Mutating a minibinder against a methyltransferase domain protein

A tryptophan ringed by binder side chains marks this site on a methyltransferase type 11 domain-containing protein from unclassified Candidatus Omnitrophota. The structures and binding effects below are all predicted, not measured.

Target: MTQAQQEAELCGMVPEDHDPIFVAQHLSAYAFTRPQVAGARVMEVGFGAGYGTAYLAEAAASVVGVDVAAGNIPRAQQRYGRPNVVFQYFDGYHLPFPDGAFDAAGSFQVIEHVPEPRLDEWLREIRRVLTPGGRFFVSTLNLAHNRKPGRPYEKLPYHEKEFTAPELGALLRRTFPSVTMHGVHPTWPHRCWRRLKKWGVKADRFYDHATTADFVVTRRNVPGAMDLLAVCGARPGS

Starting binder: SEEEFIRFFNQLVILMDIIYNALFKSDDKEELDEAVMQWLATGDVSHPLFAKLSPEQLAYIRSLKDMPDEELAAKVEEVKKQ

Folding the sequences together gives this model.
């Protein structure tokens, strides 16, 4: 995990403050999710700075963002407020919404911050507020990518638990009957720019203009992905 | 020229995809980088890594030198989705 990635996770994503390649990687899960929630009532758990909430709201009918950090609410509202976006506080475990209030939910780069003994409680509350046909989109770093053989690795002190793809899938399946695992990968052109840079070619023309199009969310080689993204359904086979 | 760089870059993307799918499932291999740099420099497939490819795969890699720009670009679009 780079220092820039760490800072984004702690403070939330504000695109103007980060390198385009880091922003693009972070937003790739949102870019995958947004077309799938067109016209939907969406809840986002852990909205951080609020950019992702507003990004989803460009396609969703409405988005309600909840976060444990009450200080995030005024900043998110001021910077990313929209007529169809609501930012509000929650205690981290009880969602102040009735059963079936939302057609979709998202939580991106948040689950690694939930205390491990409380993970099932956290997931059950998310499932509760979804309609029977609703889907939950969840992303987190891939432990297997960051813990490469021959490299030292220490879990960040702010992370409660980091997951491999099998671990995350098994956890999610305790609550959601349907779980489809995806991985976020650099596209092959992106990988080639990484090679050219390693070989001494200046790559500013790529890295200064990187977008979510330079990443792909796919079911291929999920164990080796940069980030994990799961699509979870409340009904079997969703 | 910009056109020449784009052609070179598209050839590189296609080559990397072929080699990784045929021989390696990770882009961290140093041996892969050596084979690719040799091909880029000379067009030569004499690196030992290429000996593991089928004659059909080698013929395809050789064809990248003369492949039309629009065909290279179309192939790159397919590769992006992987």
């Amino acid at each position: 995990m780079t220092q820039a990635q760490q800072e984004a996770e702690l403070c939330g994503m504000v695109p103007e403050d980060h390198d385009p390649i880091f922003v693009a990687q972070h937003l790739s899960a949102y870019a995958f999710t947004r077309p799938q929630v067109a016209g939907a009532r969406v809840m986002e758990v852990g909205f951080g700075a609020g950019y992702g909430t507003a990004y989803l709201a460009e396609a969703a009918a409405s988005v309600v963002g909840v976060d444990v950090a009450a200080g995030n609410i005024p900043r998110a509202q001021q910077r990313y407020g929209r007529p169809n976006v609501v930012f509000q506080y929650f205690d981290g475990y009880h969602l102040p919404f009735p059963d079936g209030a939302f057609d979709a939910a998202g939580s991106f780069q948040v689950i690694e911050h939930v205390p491990e003994p409380r993970l099932d409680e956290w997931l059950r509350e998310i499932r509760r507020v979804l309609t029977p046909g609703g889907r939950f989109f969840v992303s987190t770093l891939n432990l297997a990518h960051n813990r490469k053989p021959g490299r030292p690795y220490e879990k960040l002190p702010y992370h409660e638990k980091e997951f491999t793809a099998p671990e995350l899938g098994a956890l999610l399946r305790r609550t959601f009957p349907s779980v489809t695992m995806h991985g976020v990968h650099p596209t092959w052109p992106h990988r080639c720019w990484r090679r050219l840079k390693k070989w001494g070619v200046k790559a500013d023309r790529f890295y200064d203009h990187a977008t979510t199009a330079d990443f792909v969310v796919t079911r291929r080689n999920v164990p080796g992905a940069m980030d994990l993204l799961a699509v979870c359904g409340a009904r079997p086979g969703s | 020229s910009e056109e020449e760089f784009i052609r070179f870059f598209n050839q590189l993307v296609i080559l990397m995809d072929i080699i990784y799918n045929a021989l390696f499932k990770s882009d961290d291999k140093e041996e892969l980088d050596e084979a690719v740099m040799q091909w880029l420099a000379t067009g030569d497939v004499s690196h030992p890594l290429f000996a593991k490819l089928s004659p059909e795969q080698l013929a395809y890699i050789r064809s990248l030198k003369d492949m039309p720009d629009e065909e290279l670009a179309a192939k790159v679009e397919e590769v992006k989705k992987q």

The binder has 82 residues, so any higher number belongs to the target. The tryptophan is W188, which forms a nonpolar helical surface with P189, C192, W193, L196 and W199. Binder helix 1 lies along it, with additional contacts from helices 2 and 5. Around the edge, binder E2, D27 and D33 pair with positive target side chains. Each variant is compared with the working design, the best one so far.

1. Engineered into the starting binder, L12Y and K80F are predicted to loosen binding greatly. Binder L12 in helix 1 rests against target C192 and L196, and K80 in helix 5 against P189. The variant cannot be placed reliably on the target. Tyrosine may be too bulky for the leucine's space, but either mutation could be responsible, and neither is kept.

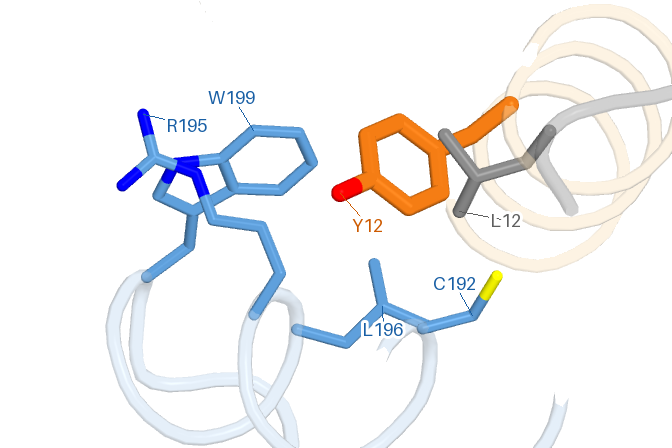
L12Y, with the old side chain gray, the new one orange, and target C192, R195, L196 and W199 blue. Here and below, any dashes link polar atoms that lie close in one sampled model; a bond that most other predictions lack is treated as absent in the text.

2. Judged against the working design, the E2K/Y20L variant's modelled hold is far looser. Binder E2 forms a salt bridge with target R205, and Y20 lies against W188. No dependable complex emerges after the change. Lysine could repel R205, and leucine may fit the tryptophan poorly. Both are dropped.

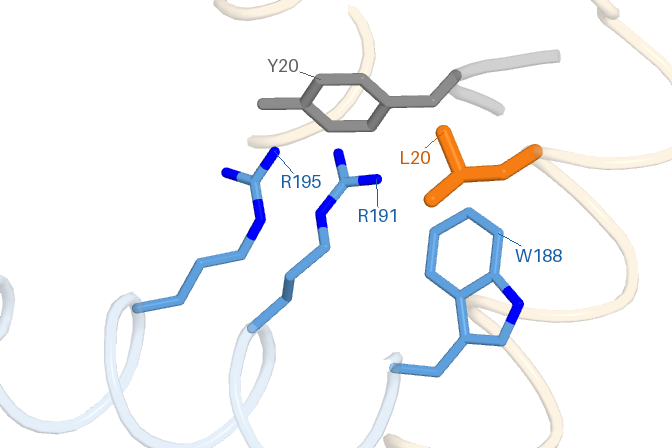
Y20L beside target W188, R191 and R195.

3. For the L12M/D33K variant, predicted affinity declines sharply. Binder L12 contacts target C192 and L196, while D33 in helix 2 pairs with R195 and K198 and touches W199. The new binding geometry is uncertain. Placing lysine among positive neighbours is a plausible cause, though the more flexible methionine may contribute. The starting binder stays.

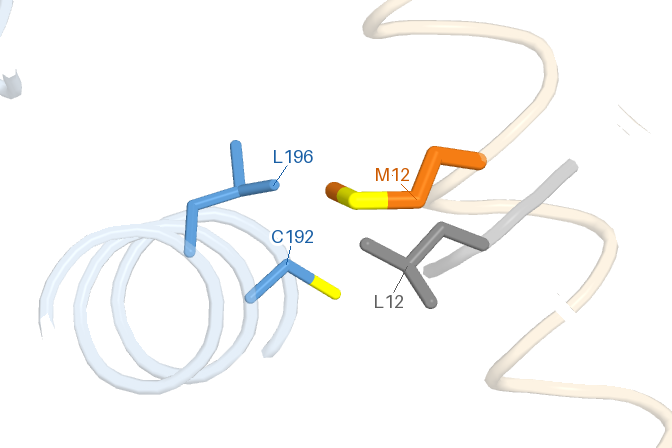
L12M with target C192 and L196.

4. Were the binder to take on K29D and E71K, the expected result would be better binding. Neither original residue contacts the target steadily. The new D29, in a loop, just brushes target R195, while K71 in helix 5 still has no steady partner. A more negative loop may suit this positive region, but the contacts explain little. Both mutations enter the working design.

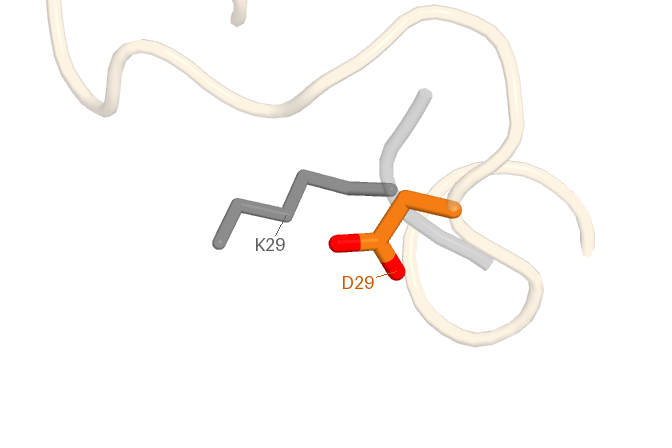
K29D, with no target residue near enough to draw.

5. F5M with V79A is predicted to weaken binding severely. Binder F5 in helix 1 sits against target W193, and V79 in helix 5 against W188. The variant has no trustworthy bound arrangement. Removing an aromatic ring and shortening the valine could leave both tryptophans less well covered. Neither mutation is retained.

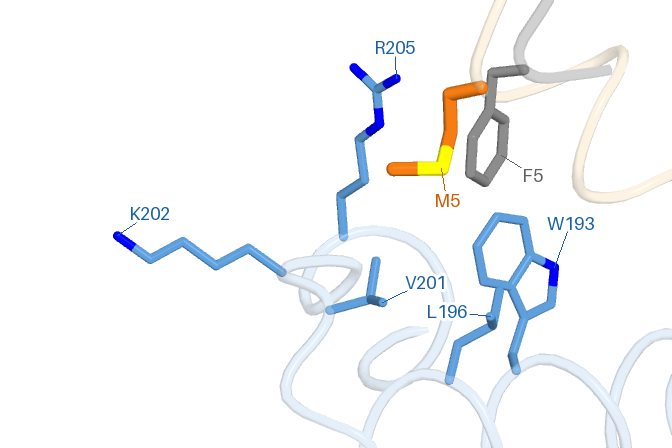
F5M near target W193, L196, V201 and R205.

6. In the Y20H/D27S variant, computed recognition of the target is about the same. Binder H20 keeps the tyrosine's contact with target W188, but not the hydrogen bond Y20 makes to N221 in the working design. S27 gives up the aspartate's salt bridge to R194 and backbone hydrogen bond to R195. Binder D29 gains a salt bridge to R195, which may compensate. The pair is not adopted.

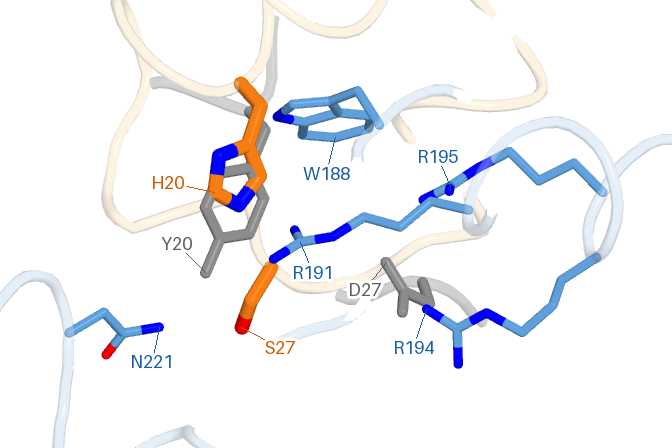
Y20H and D27S with target W188, R194, R195 and N221.

7. Introduced into the working design, F5Y and S26V loosen modelled binding drastically. Binder F5 meets target W193, while loop residue S26 only grazes R195. The variant finds no convincing position on the target. Tyrosine's hydroxyl may be awkward in the phenylalanine's niche, or branched valine may distort the loop. Both are discarded.

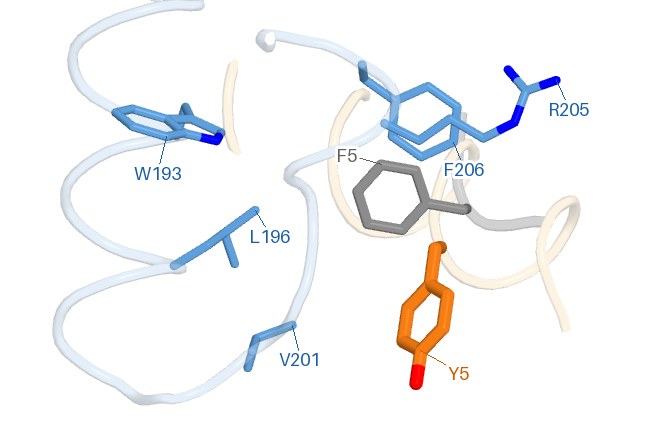
F5Y among target W193, L196, R205 and F206.

8. Compared with the working design, the Y20W/K80V variant has a looser predicted grip. Binder W20 touches target H185, W188 and N221 but lacks the tyrosine's hydrogen bond to N221. V80 meets P189 as lysine does, and binder D27 gains contact with R191 and a salt bridge to R195. These broader contacts do not explain the decline, and the working design stands.

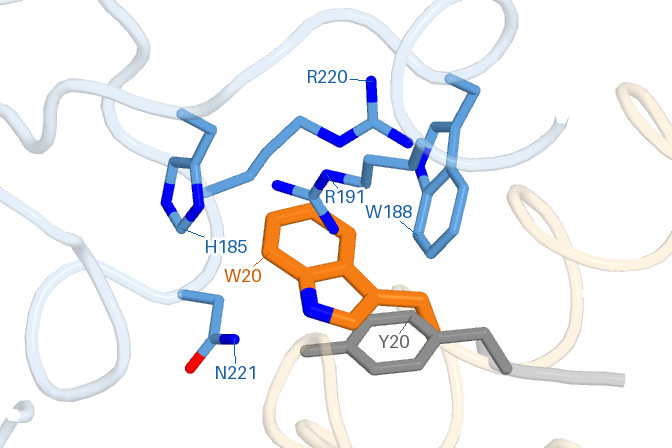
Y20W alongside target H185, W188 and N221.

9. With V13W and L32D, computed affinity falls steeply. Binder V13 nestles among target W188, P189 and C192, and L32 in helix 2 leans on R195. The replacements cannot be located with confidence. Tryptophan probably overfills the valine's space, while aspartate, despite its complementary charge, removes nonpolar surface beside the arginine. Their effects cannot be separated, and neither is kept.

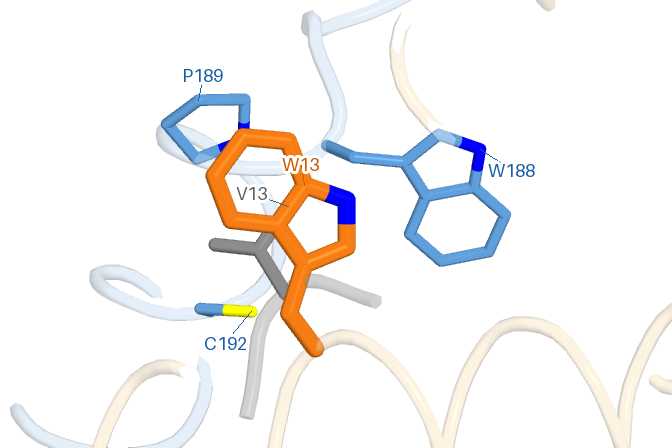
V13W with target W188, P189 and C192.

10. Adopting M16L and D29E would bring a large predicted loss of binding. Binder L16 touches target W188, C192 and R195, just as methionine does. E29 retains the aspartate's faint contact with R195 and also skims K198. The clearer change is at binder D27, which loses its R194 salt bridge and R195 backbone hydrogen bond. Conservative swaps may thus unsettle a neighbour, and these are left out.

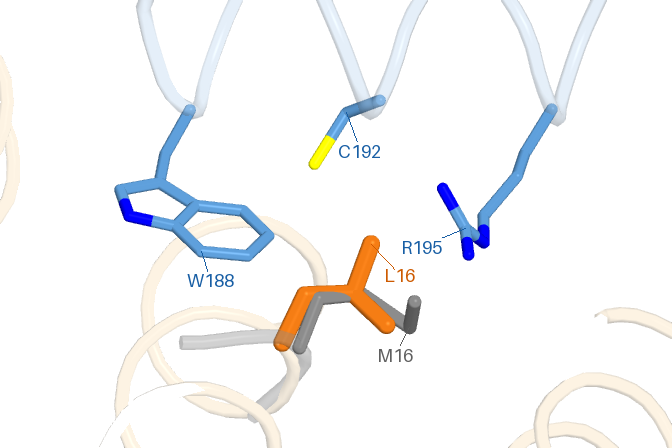
M16L against target W188, C192 and R195.

11. The calculations predict much weaker binding for D28K with K80L. Binder loop residue D28 forms salt bridges with target K148 and R151, whereas K28 has no lasting contact. L80 preserves the lysine's contact with P189, but binder V13 and D17 lose touch with W188. Charge reversal is a likely contributor, though it is not tested alone. Both mutations are dropped.

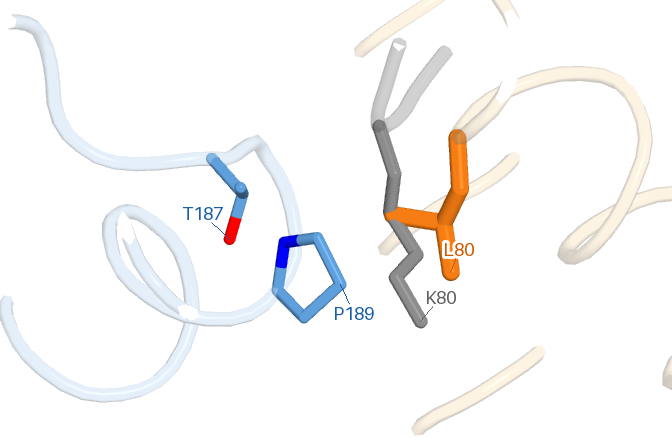
K80L next to target T187 and P189.

12. In the M16I/Y20W variant, modelled recognition is far poorer. Binder M16 spans target W188, C192 and R195, and Y20 contacts W188 and hydrogen-bonds to N221. No reliable complex is available for the variant. Isoleucine's branching near the backbone and tryptophan's bulk could both crowd W188. The working design is unchanged.

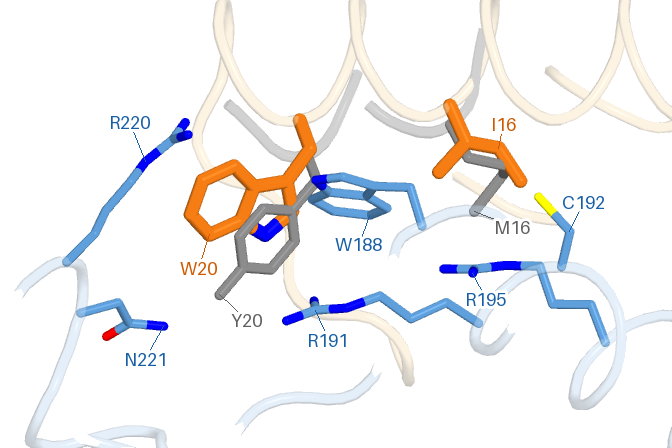
M16I and Y20W around target W188, C192, R195 and N221.

13. Built into the working design, D17A and V79I are predicted to tighten binding. Both binder positions touch target W188 before and after, from helices 1 and 5 respectively. Alanine removes a charge beside the ring and favors helix formation, while isoleucine adds a little nonpolar bulk. Either could account for the gain, and both are carried forward.

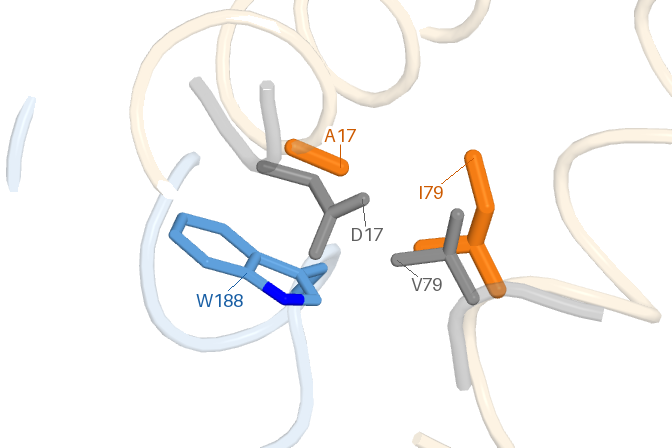
D17A and V79I beside target W188.

14. Set against the working design, the I6D/M37K variant's predicted hold is essentially neither firmer nor looser. Binder I6 has no steady partner, but D6 forms a salt bridge with target R205 as E2 loses its own, so one acid may simply replace another. K37 in helix 2 lies against W199 like the methionine, and binder D33 gains a hydrogen bond to that tryptophan. The variant is set aside.

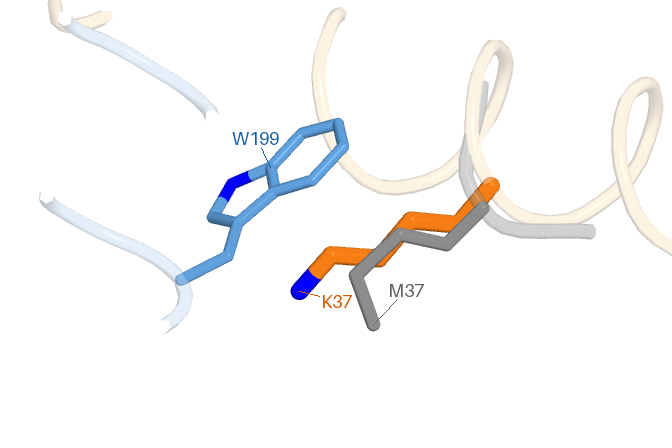
M37K with target W199.

15. For the Y20S/M37K variant, predicted affinity improves. Binder S20 still touches target W188, and K37 takes over the methionine's contact with W199. Binder D27 now reaches W188, perhaps because serine leaves room. D33 gains a hydrogen bond to W199 but loses its K198 salt bridge, and F5 loses contact with L196. M37K also appears in the neutral variant 14, which hints at a role for serine without isolating it. Both mutations join the working design.

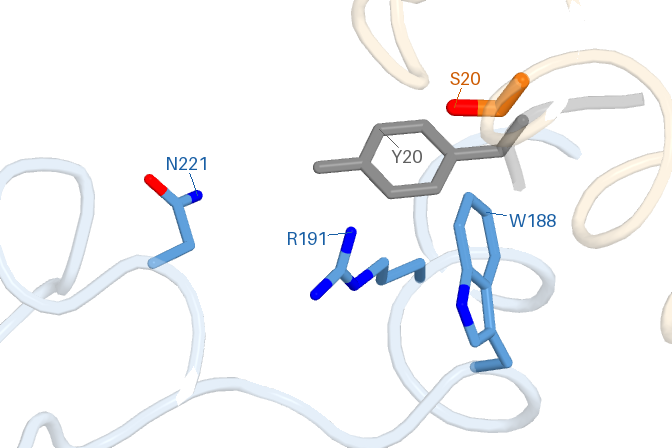
Y20S near target W188, R191 and N221.

16. Were the binder to acquire F5Y and the reversion K37M, a large loss of binding would be expected. Binder F5 rests on target W193 and R205, but Y5 merely grazes F206. Position 37 contacts W199 either way, while binder D27 trades its W188 contact for a salt bridge to R195. Together with variant 7, this suggests that the added hydroxyl is poorly tolerated, although F5Y never appears alone. Neither change is kept.

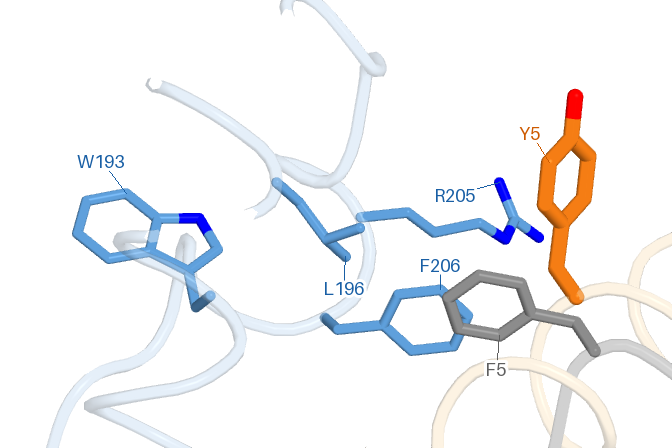
F5Y with target W193, L196, R205 and F206.

17. E2K with K80M is computed to weaken binding. Binder K2 loses the glutamate's salt bridge to target R205, and F5 also loses contact with that arginine. M80 touches P189 as lysine does, and binder D33 regains its K198 salt bridge. Disruption around R205 is a reasonable explanation, though methionine may share the blame. Both are discarded.

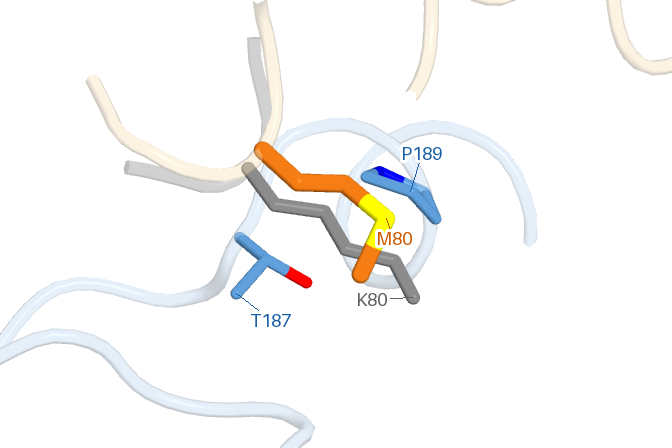
K80M beside target T187 and P189.

The best design overall is variant 15, which carries D17A, Y20S, K29D, M37K, E71K and V79I. It is predicted to bind far better than the starting binder, with a confidently modelled interface.

Final binder: SEEEFIRFFNQLVILMAIISNALFKSDDDEELDEAVKQWLATGDVSHPLFAKLSPEQLAYIRSLKDMPDEKLAAKVEEIKKQ

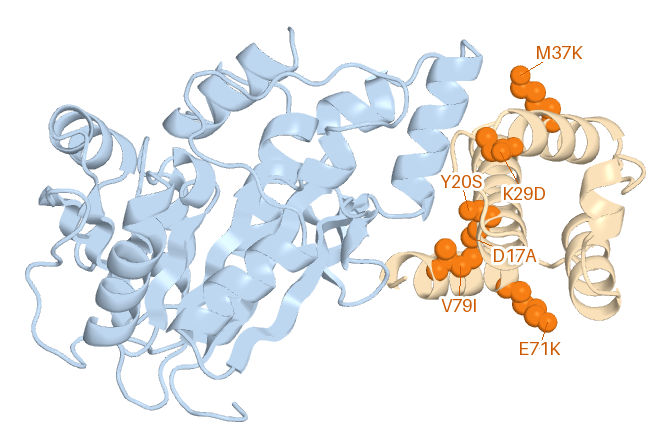
The final complex, with the target pale blue, the binder pale orange and the side chains that differ from the start as orange spheres.

Against this target, the predictions favor a closely fitted nonpolar face on binder helix 1. F5, F8, F9, L12, V13 and M16 cover the target surface from W188 to W199. Every variant altering position 5, 12, 13 or 16 fares far worse, even with similar side chains, while F8 and F9 are untested. Around target W188, the favored combination is small residues at binder positions 17 and 20 with isoleucine at 79. Lysine at 37 can lie along target W199, and no variant replacing K80 beside target P189 helps.

At the rim, the predictions favor acidic binder residues facing the target's arginines and lysines: an acid near R205, aspartates at loop positions 27 to 29, and D33 beside R195 and W199. They argue against lysine at 2, 28 or 33, tyrosine at 5, larger aromatics at 12 or 13, and tryptophan at 20. Because the mutations come in pairs, each of these single-position preferences remains an inference.